Designing a minibinder against a bacterial PIN domain-containing protein

The site on this bacterial PIN domain-containing protein posed a problem of mixed chemistry. Aromatic and aliphatic side chains lay among acidic and basic ones, so a binder had to cover the nonpolar patches while giving the neighbouring charges acceptable partners.

Target sequence: MTDFKRVFVDTSPIIYYLENSALYRDKIKHFFEMCLDNNIEIVTSTITVEEYLVFPYASGRMEFADNFKRFIAYMNIQVIEIDCEIAEQAAKIRGKFKHFKAMDSLQIAAAKVSKCDMFFTNDKQLKQEKELPCMTMDDL

Starting binder, 67 residues in three helices: NSEEKEEEYEERAADRLEALLEQDDPDIDMVKDLMKIVAKAAKKGNKRAKELVKRAEELLKKAEAQQ

Modelled complex:
Amino acid sequence: MTDFKRVFVDTSPIIYYLENSALYRDKIKHFFEMCLDNNIEIVTSTITVEEYLVFPYASGRMEFADNFKRFIAYMNIQVIEIDCEIAEQAAKIRGKFKHFKAMDSLQIAAAKVSKCDMFFTNDKQLKQEKELPCMTMDDL
Amino acid sequence: NSEEKEEEYEERAADRLEALLEQDDPDIDMVKDLMKIVAKAAKKGNKRAKELVKRAEELLKKAEAQQ
């Protein structure tokens, strides 16, 4: 049914899903369900963990931190650690696309090194990296 | 880079604020908390942040008028 087997999910789609965006939540839910139904692996990185959890901890809203952790476990999302191989790949990406932010380059590098064949984000500028197909929430 | 990390925090807060504003009955205290963060980006000239703060202010004004 789909052309990819392993999707890396960036922080923003997870925020829109878990924070109940009326515009996107149902579309993202159906996307995750399609992944599970078709044995498509869902991957993210420890950068996503940090980016999501900063606000819950800063605001004392621990229920959002708990919900995020349960979501990761329930969906069996693989969380990739950032190692030296990924860091070097991110440097190459940022050297090629000088306007990419460091965290975006690390996320794309984590996706590439872990052999993802789709990158799901809400930043259309990341589609400039052609070696890894990229989708956004508007593509759902 | 501390400036880049602050921008990322503000962008994630903007994502959250946008999602919250799209709810039927958003948590008003959470809207206020997120507005404080997003307003920093708005002061730096971020157009998305300016629009989100305006939407949040309108929501808060309506919520106060209904009490």
């Amino acid at each position: 049914m789909t052309d990819f087997k392993r999707v890396f999910v960036d922080t923003s789609p997870i925020i829109y899903y878990l924070e109940n965006s009326a515009l996107y939540r149902d579309k993202i839910k159906h996307f995750f369900e399609m992944c599970l139904d078709n044995n498509i692996e869902i991957v993210t990185s420890t950068i996503t963990v940090e980016e999501y959890l900063v606000f819950p901890y800063a605001s004392g809203r621990m229920e959002f931190a708990d919900n995020f952790k349960r979501f990761i476990a329930y969906m069996n999302i693989q969380v990739i650690e950032i190692d030296c191989e990924i860091a070097e790949q991110a440097a190459k990406i940022r050297g090629k696309f000088k306007h990419f932010k460091a965290m975006d380059s690390l996320q794309i590098a984590a996706a590439k090194v872990s052999k993802c064949d789709m990158f799901f984000t809400n930043d259309k500028q990341l589609k400039q990296e052609k070696e890894l197909p990229c989708m956004t929430m508007d593509d759902l | 880079n501390s400036e880049e990390k602050e921008e990322e925090y503000e962008e994630r807060a903007a994502d959250r604020l946008e999602a919250l504003l799209e709810q039927d009955d958003p948590d008003i205290d959470m809207v206020k908390d997120l507005m404080k963060i997003v307003a920093k980006a708005a002061k730096k000239g971020n157009k998305r942040a300016k629009e989100l703060v305006k939407r949040a202010e309108e929501l808060l004004k309506k919520a106060e008028a209904q009490q």

The binder's first helix made most of the contacts, running from target Arg94 and Lys101 past Glu51 to Ile15, Tyr16 and Glu19. Its second helix covered target Phe55 and Arg61. All structures and outcomes were computed, and none was measured. Each round applied substitutions to the parent sequence, the best design up to that point.

Round 1 introduced Asp33Asn/Ile37Leu, which was predicted to make little difference to binding. In the parent, both binder residues lay against target Phe55, and Asp33 formed a salt bridge with target Arg61. The variant docked differently, with Asn33 hydrogen-bonded to the backbone of target Tyr74 and Leu37 against target Leu36 and Asn76. The similar outcome therefore did not show that the original interface tolerated these changes. The parent was kept.

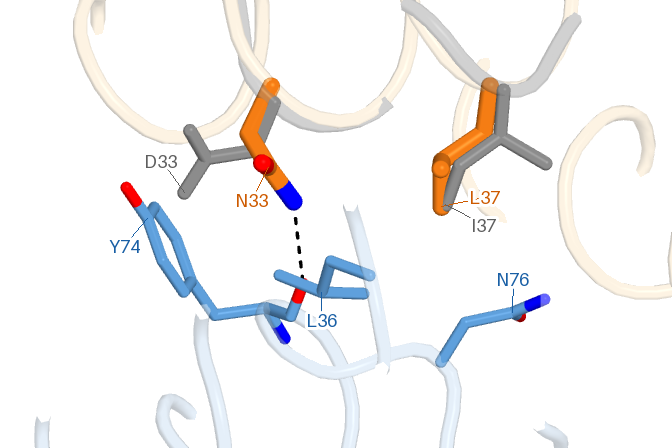
Asp33Asn/Ile37Leu near target Leu36, Tyr74 and Asn76, with the old binder laid onto the new pose, old side chains gray, new ones orange and target residues blue. Dashes in these pictures mark polar contacts in a single prediction; only those that persist from model to model count as bonds in the text.

With Tyr9His/Arg16Lys introduced in round 2, the predicted affinity fell sharply. Binder Tyr9 had touched target Val54. Arg16 had lain among target Ile15, Tyr52 and Phe55, pairing with Glu19 and hydrogen-bonding to the Tyr52 backbone. The variant could not be placed reliably. Lysine keeps the charge but lacks the broad guanidinium group that can serve several acceptors at once, a plausible cost, although His9 may also have contributed.

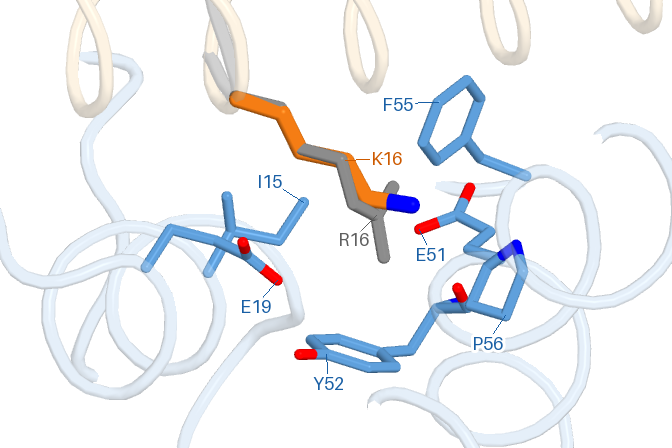
Arg16Lys laid onto the earlier pose, among target Ile15, Glu19, Tyr52 and Phe55.

The Ile37Ser variant of round 3 was expected to bind more weakly than the parent. Binder Ile37 had helped cover target Phe55, and with serine there no dependable pose emerged. A small hydroxyl-bearing side chain probably offered the aromatic ring too little nonpolar surface.

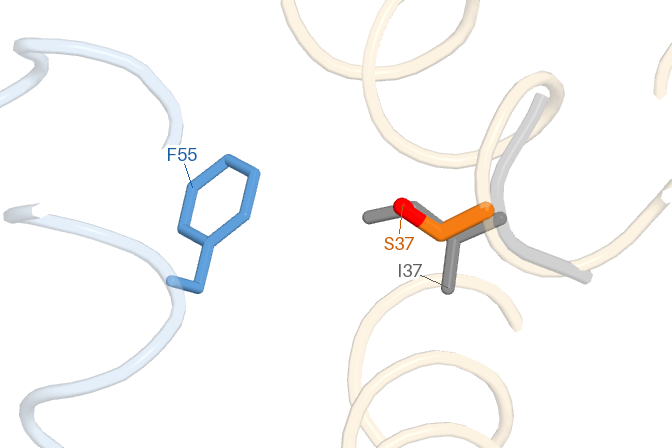
Ile37Ser beside target Phe55.

In round 4, Glu4Gln/Met30Ala/Leu34Trp was predicted to impair binding. Binder Glu4 had formed a salt bridge with target Arg94, Met30 had nestled among target Phe55, Arg61 and Phe64, and Leu34 had also met Phe55. The new placement was uncertain. Lost charge, a gap left by alanine and crowding by tryptophan were all possible causes that this round could not separate.

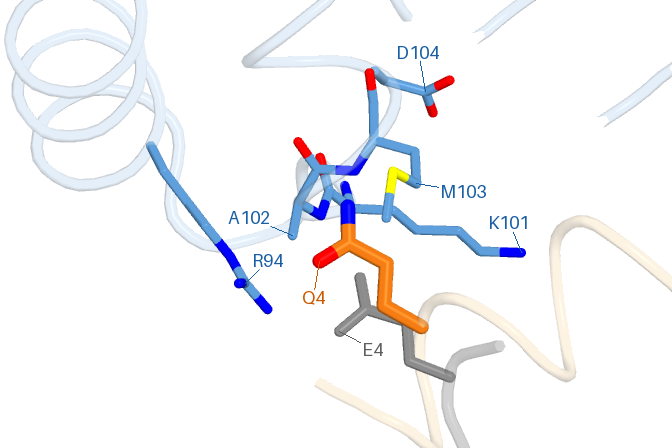
Glu4Gln laid onto the earlier pose, near target Arg94, Lys101 and Ala102.

With Glu4Trp alone in round 5, the computed affinity fell. Besides pairing with target Arg94, the glutamate had rested against target Lys101 and Ala102 and hydrogen-bonded to the Ala102 backbone. Tryptophan gave no convincing complex, perhaps because a bulky, neutral ring fitted poorly where a carboxylate had sat.

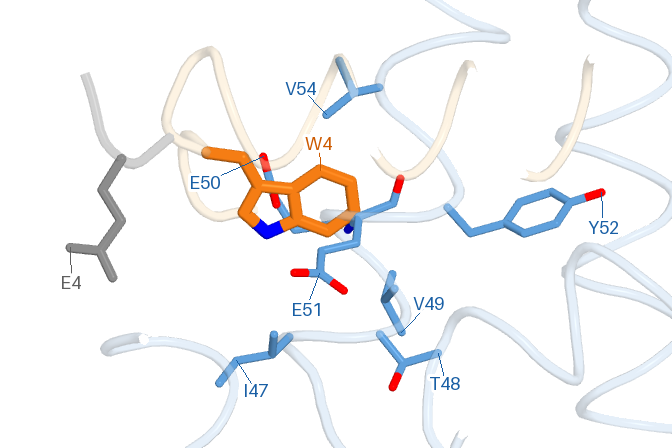
Glu4Trp laid onto the earlier pose, with target Ile47 through Tyr52 and Val54.

Round 6 gave the Glu4Arg variant, which was expected to bind about as tightly as the parent. Binder Arg4 lost the glutamate's contacts and brought a like charge near target Arg94, while binder Glu22 gained packing against target Ser21. These contacts did not readily explain the tolerance, but the salt bridge appeared dispensable, and a flexible polar chain may have been easier to accommodate than tryptophan. The parent retained Glu4.

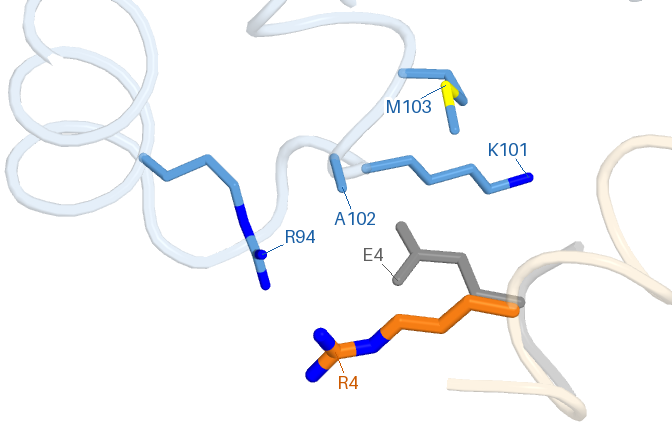
Glu4Arg near target Arg94, Lys101, Ala102 and Met103.

Tyr9Glu/Glu11Arg/Arg16His, in round 7, weakened the modelled binding. It put a charge where binder Tyr9 had met target Val54, reversed the charge that had paired with target Lys101, and shortened the side chain that had reached target Glu19. Any of these might have accounted for the lack of a reliable pose.

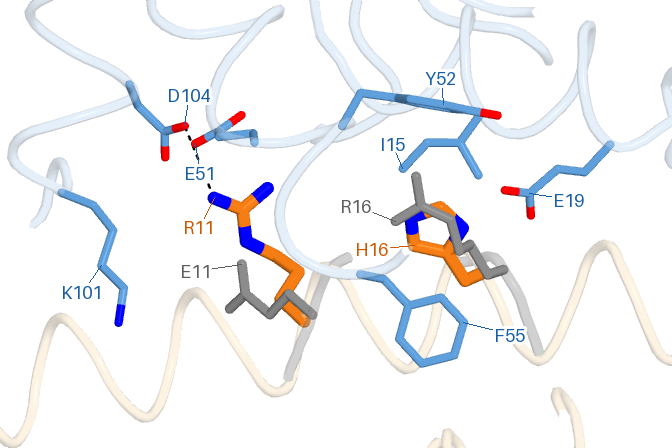
Arg16His and Glu11Arg with target Ile15, Glu19, Tyr52, Phe55 and Lys101.

With Glu8Ser introduced in round 8, the predicted affinity rose. Binder Glu8 had touched target Met103 but sat close to another carboxylate, target Glu51. Serine hydrogen-bonded to Glu51 instead, and binder Glu11 added packing against target Lys101. Relief of charge repulsion was the likely benefit, perhaps helped by the new bond. Ser8 entered the parent sequence.

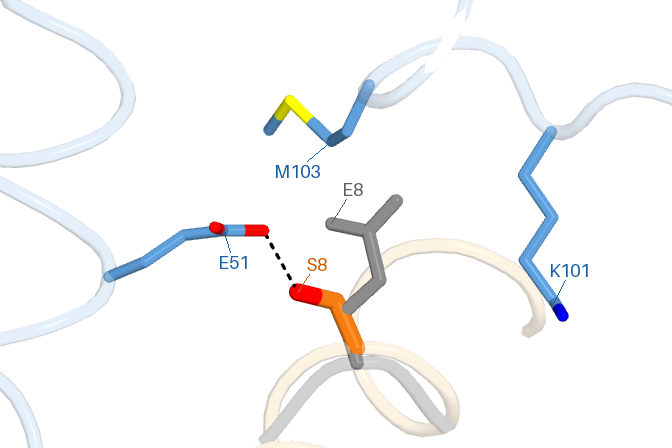
Glu8Ser near target Glu51, Lys101 and Met103.

The Glu11Asp/Asp15Tyr variant of round 9 was expected to bind far more weakly than this new parent. Binder Glu11 had paired with target Lys101, while Asp15 had hydrogen-bonded to target Ser12 and lain against Ile15 and Tyr16. No trustworthy pose remained. The shorter acid may have fallen short of the lysine, or the tyrosine may have crowded a closely fitted polar position.

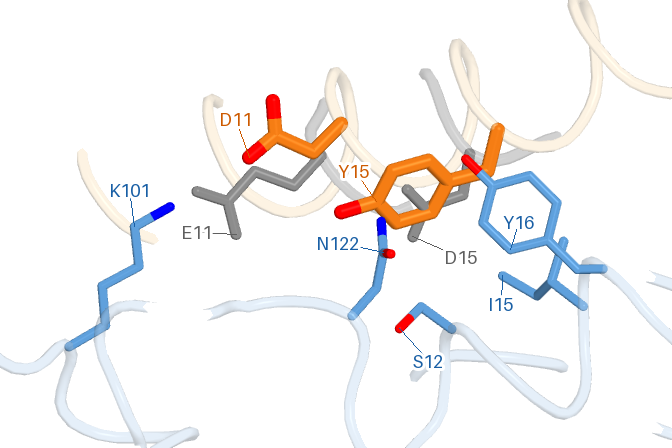
Asp15Tyr and Glu11Asp with target Ser12, Ile15, Tyr16 and Lys101.

In round 10, Ala19Asn/Asp29Asn was predicted to improve binding. Binder Asn19 kept alanine's contacts with target Tyr16 and Ser21 but not Glu19, and binder residue 29 only grazed target Arg61 before and after. Elsewhere in the binder, Arg12 gained a hydrogen bond to target Ser12, Asp15 lost its packing against target Ile15, and Glu22 lost its hydrogen bond to target Ser21. This mixed exchange did not clearly explain the gain. Both substitutions were carried forward.

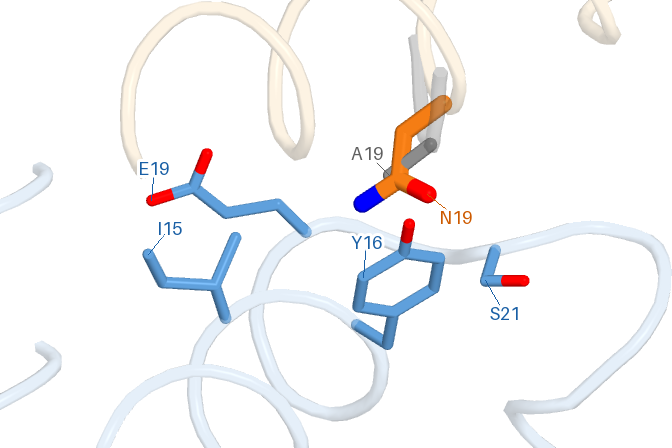
Ala19Asn among target Ile15, Tyr16, Glu19 and Ser21.

With Arg12Phe/Asn19Ile/Met35Leu in round 11, the computed affinity dropped steeply. Binder Arg12 had lain against target Thr11, Ile15 and Glu51. In the variant the binder shifted, putting Phe12 against target Glu19, Phe55, Arg61 and Phe64, and Ile19 against target Phe55, Ala58 and Ser59. Binder residue 35 made no lasting contact in either form. The new nonpolar side chains may have favored a competing arrangement around Phe55.

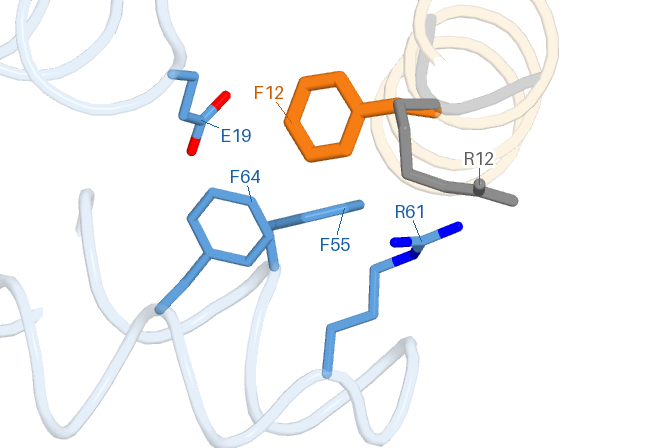
Arg12Phe with target Glu19, Phe55, Arg61 and Phe64, the old binder laid onto the new pose.

Round 12 tested Asn19Ile alone, and the variant was expected to bind much more weakly than the parent. Binder Asn19 had rested on target Tyr16 and Ser21, whereas the isoleucine variant had no well-defined placement. This substitution was enough to unsettle the parent, though the contacts did not show why.

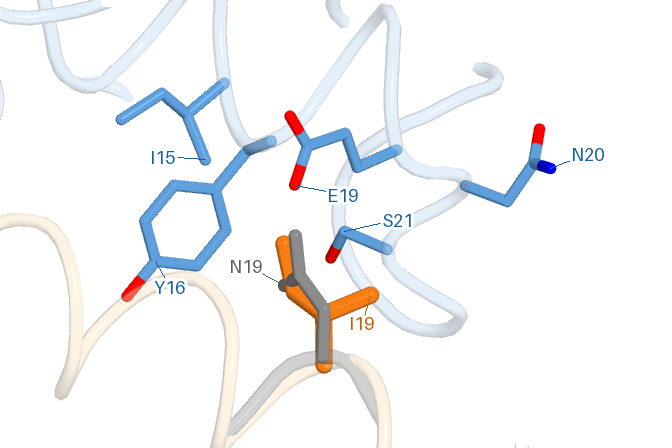
Asn19Ile laid onto the earlier pose, near target Ile15, Tyr16, Glu19 and Ser21.

Arg12Phe/Asn19Ile, in round 13, was predicted to impair binding severely. The binder moved again, with Phe12 against target Glu19, Phe55, Arg61 and Phe64 and Ile19 against target Phe55 and Ala58. The displacement in round 11 had therefore not required Met35Leu.

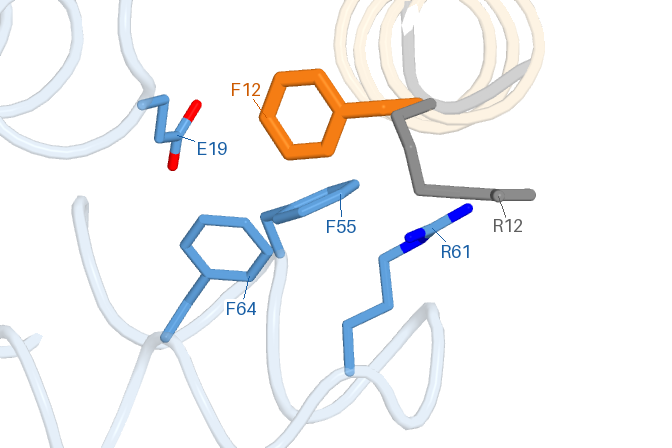
Arg12Phe beside target Glu19, Phe55, Arg61 and Phe64, with the old binder superposed on the new pose.

With Ser2Asn/Arg12Phe/Asn19Ile in round 14, the modelled affinity fell far below the parent's. Neither serine nor asparagine at binder position 2 engaged the target consistently, and Phe12 and Ile19 again settled around target Phe55. Exchanging one neutral polar residue for another at the helix tip apparently changed little.

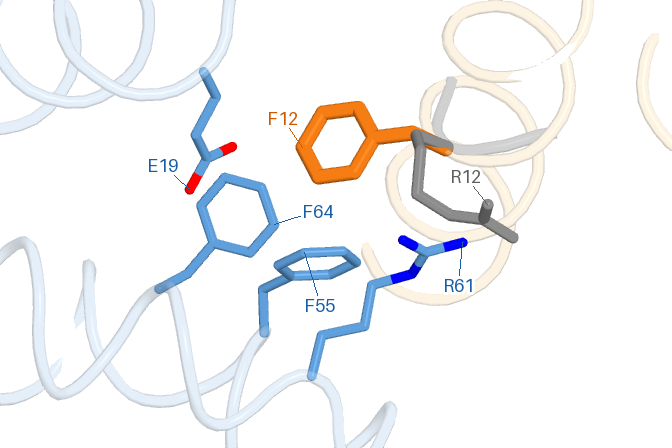
Arg12Phe and target Glu19, Phe55, Arg61 and Phe64, with the old binder overlaid on the new pose.

The Asn19Ile/Met35Leu variant of round 15 was expected to bind far less tightly. In an altered pose, binder residue 19 left target Tyr16 and Ser21 and only brushed Phe55 and Ala58, while Leu35, like the methionine, had no stable partner on the target. The binder could thus shift even with Arg12 present.

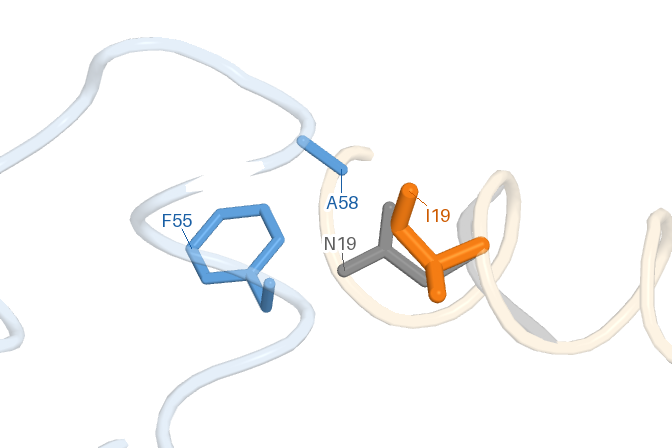
Asn19Ile near target Phe55 and Ala58, the old binder laid onto the new pose.

In round 16, Asn19Ile/Lys43Ala greatly weakened the predicted binding. Binder Ile19 lay against target Phe55 and Ala58 in a changed pose, and binder position 43 had no persistent contact before or after. Removing this positive charge from the second helix did not offset Asn19Ile.

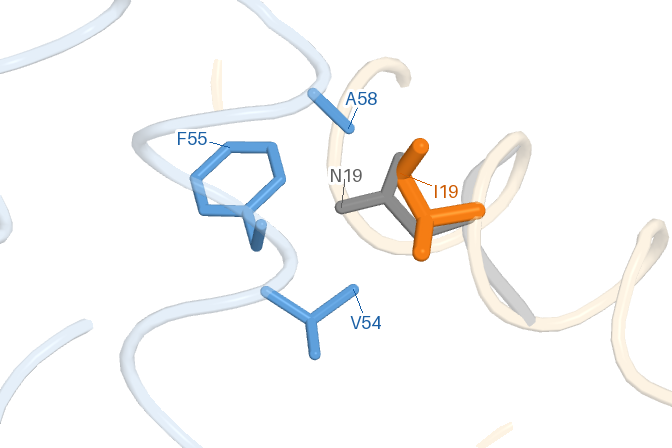
Asn19Ile with target Val54, Phe55 and Ala58, the old binder superposed on the new pose.

With Lys5Asp/Arg12Phe/Asn19Ile introduced in round 17, the predicted affinity rose. The parent's pose held. Binder Phe12 took arginine's place against target Thr11, Ile15 and Glu51, without the bond to Ser12. Ile19 touched target Ile15 and Glu19 as well as Tyr16 and Ser21, so both new nonpolar side chains helped cover Ile15. Binder Ser8 lost its hydrogen bond to target Glu51.

Only Lys5Asp separated this variant from that of round 13, so it made the difference in this background. Direct contacts did not explain that, since binder Lys5 had had no regular partner and Asp5 merely grazed target Met103. Perhaps a negative charge at the end of the helix nearest target Arg94 and Lys101 favored the original alignment, where the added nonpolar packing could pay off. All three substitutions joined the parent sequence.

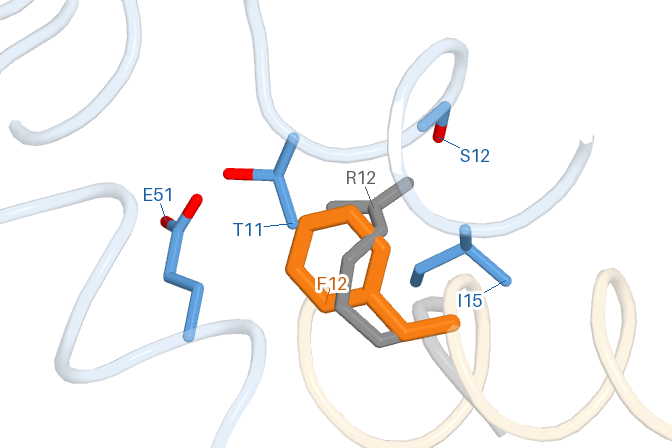
Arg12Phe among target Thr11, Ser12, Ile15 and Glu51.

The Glu18Leu/Ile19Leu variant of round 18 was expected to bind much more weakly than that parent. Binder Glu18 had hydrogen-bonded to target Tyr16, which a leucine side chain cannot do, and the different branching at position 19 may have spoiled the fit against target Ile15 and Tyr16. No reliable complex emerged, and the two effects could not be separated.

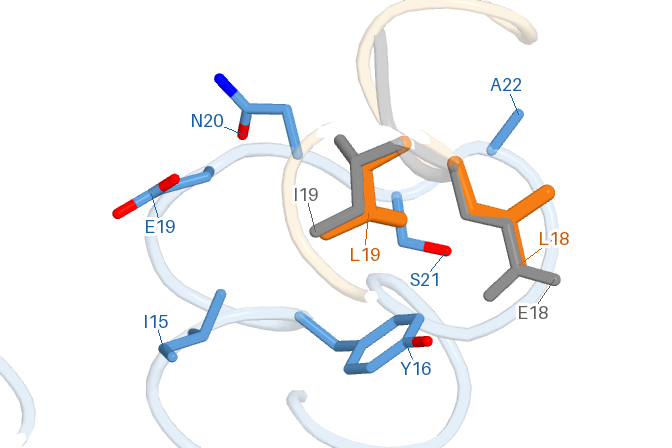
Ile19Leu and Glu18Leu laid onto the earlier pose, near target Ile15, Tyr16, Glu19 and Ser21.

The best design was that of round 17, carrying Lys5Asp/Glu8Ser/Arg12Phe/Ala19Ile/Asp29Asn relative to the start. Its interface was modelled with confidence, and its predicted binding was far better than the starting binder's.

Final sequence: NSEEDEESYEEFAADRLEILLEQDDPDINMVKDLMKIVAKAAKKGNKRAKELVKRAEELLKKAEAQQ

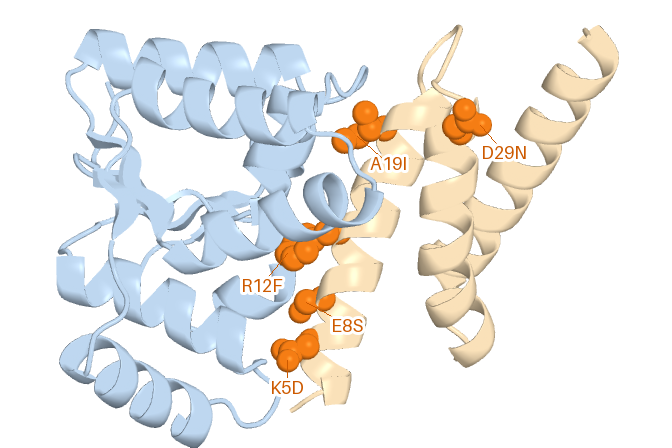
The final complex, with the target pale blue, the binder pale orange and side chains that differ from the start as orange spheres.

Taken together, the predictions favored a first helix with nonpolar contacts framed by polar ones. Binder Phe12 and Ile19 covered target Ile15, but succeeded only alongside Asp5; with Lys5, the Arg12 and Asn19 pair fared much better. Binder Arg16 paired with target Glu19, and Glu11 with target Lys101, while binder Asp15, Glu18 and Arg48 hydrogen-bonded to target Tyr16. Small, neutral Ser8 was preferred to an acid near target Glu51, and binder position 4 accepted glutamate or arginine. On the second helix, the nonpolar Met30, Leu34 and Ile37 covered target Phe55, with Asp33 pairing with target Arg61.

The predictions argued against serine at binder position 37, tryptophan at 4, and Ile19 without Asp5. They also favored leaving binder Tyr9, Glu11, Asp15, Arg16, Glu18, Met30 and Leu34 intact, although that evidence came only from combined substitutions.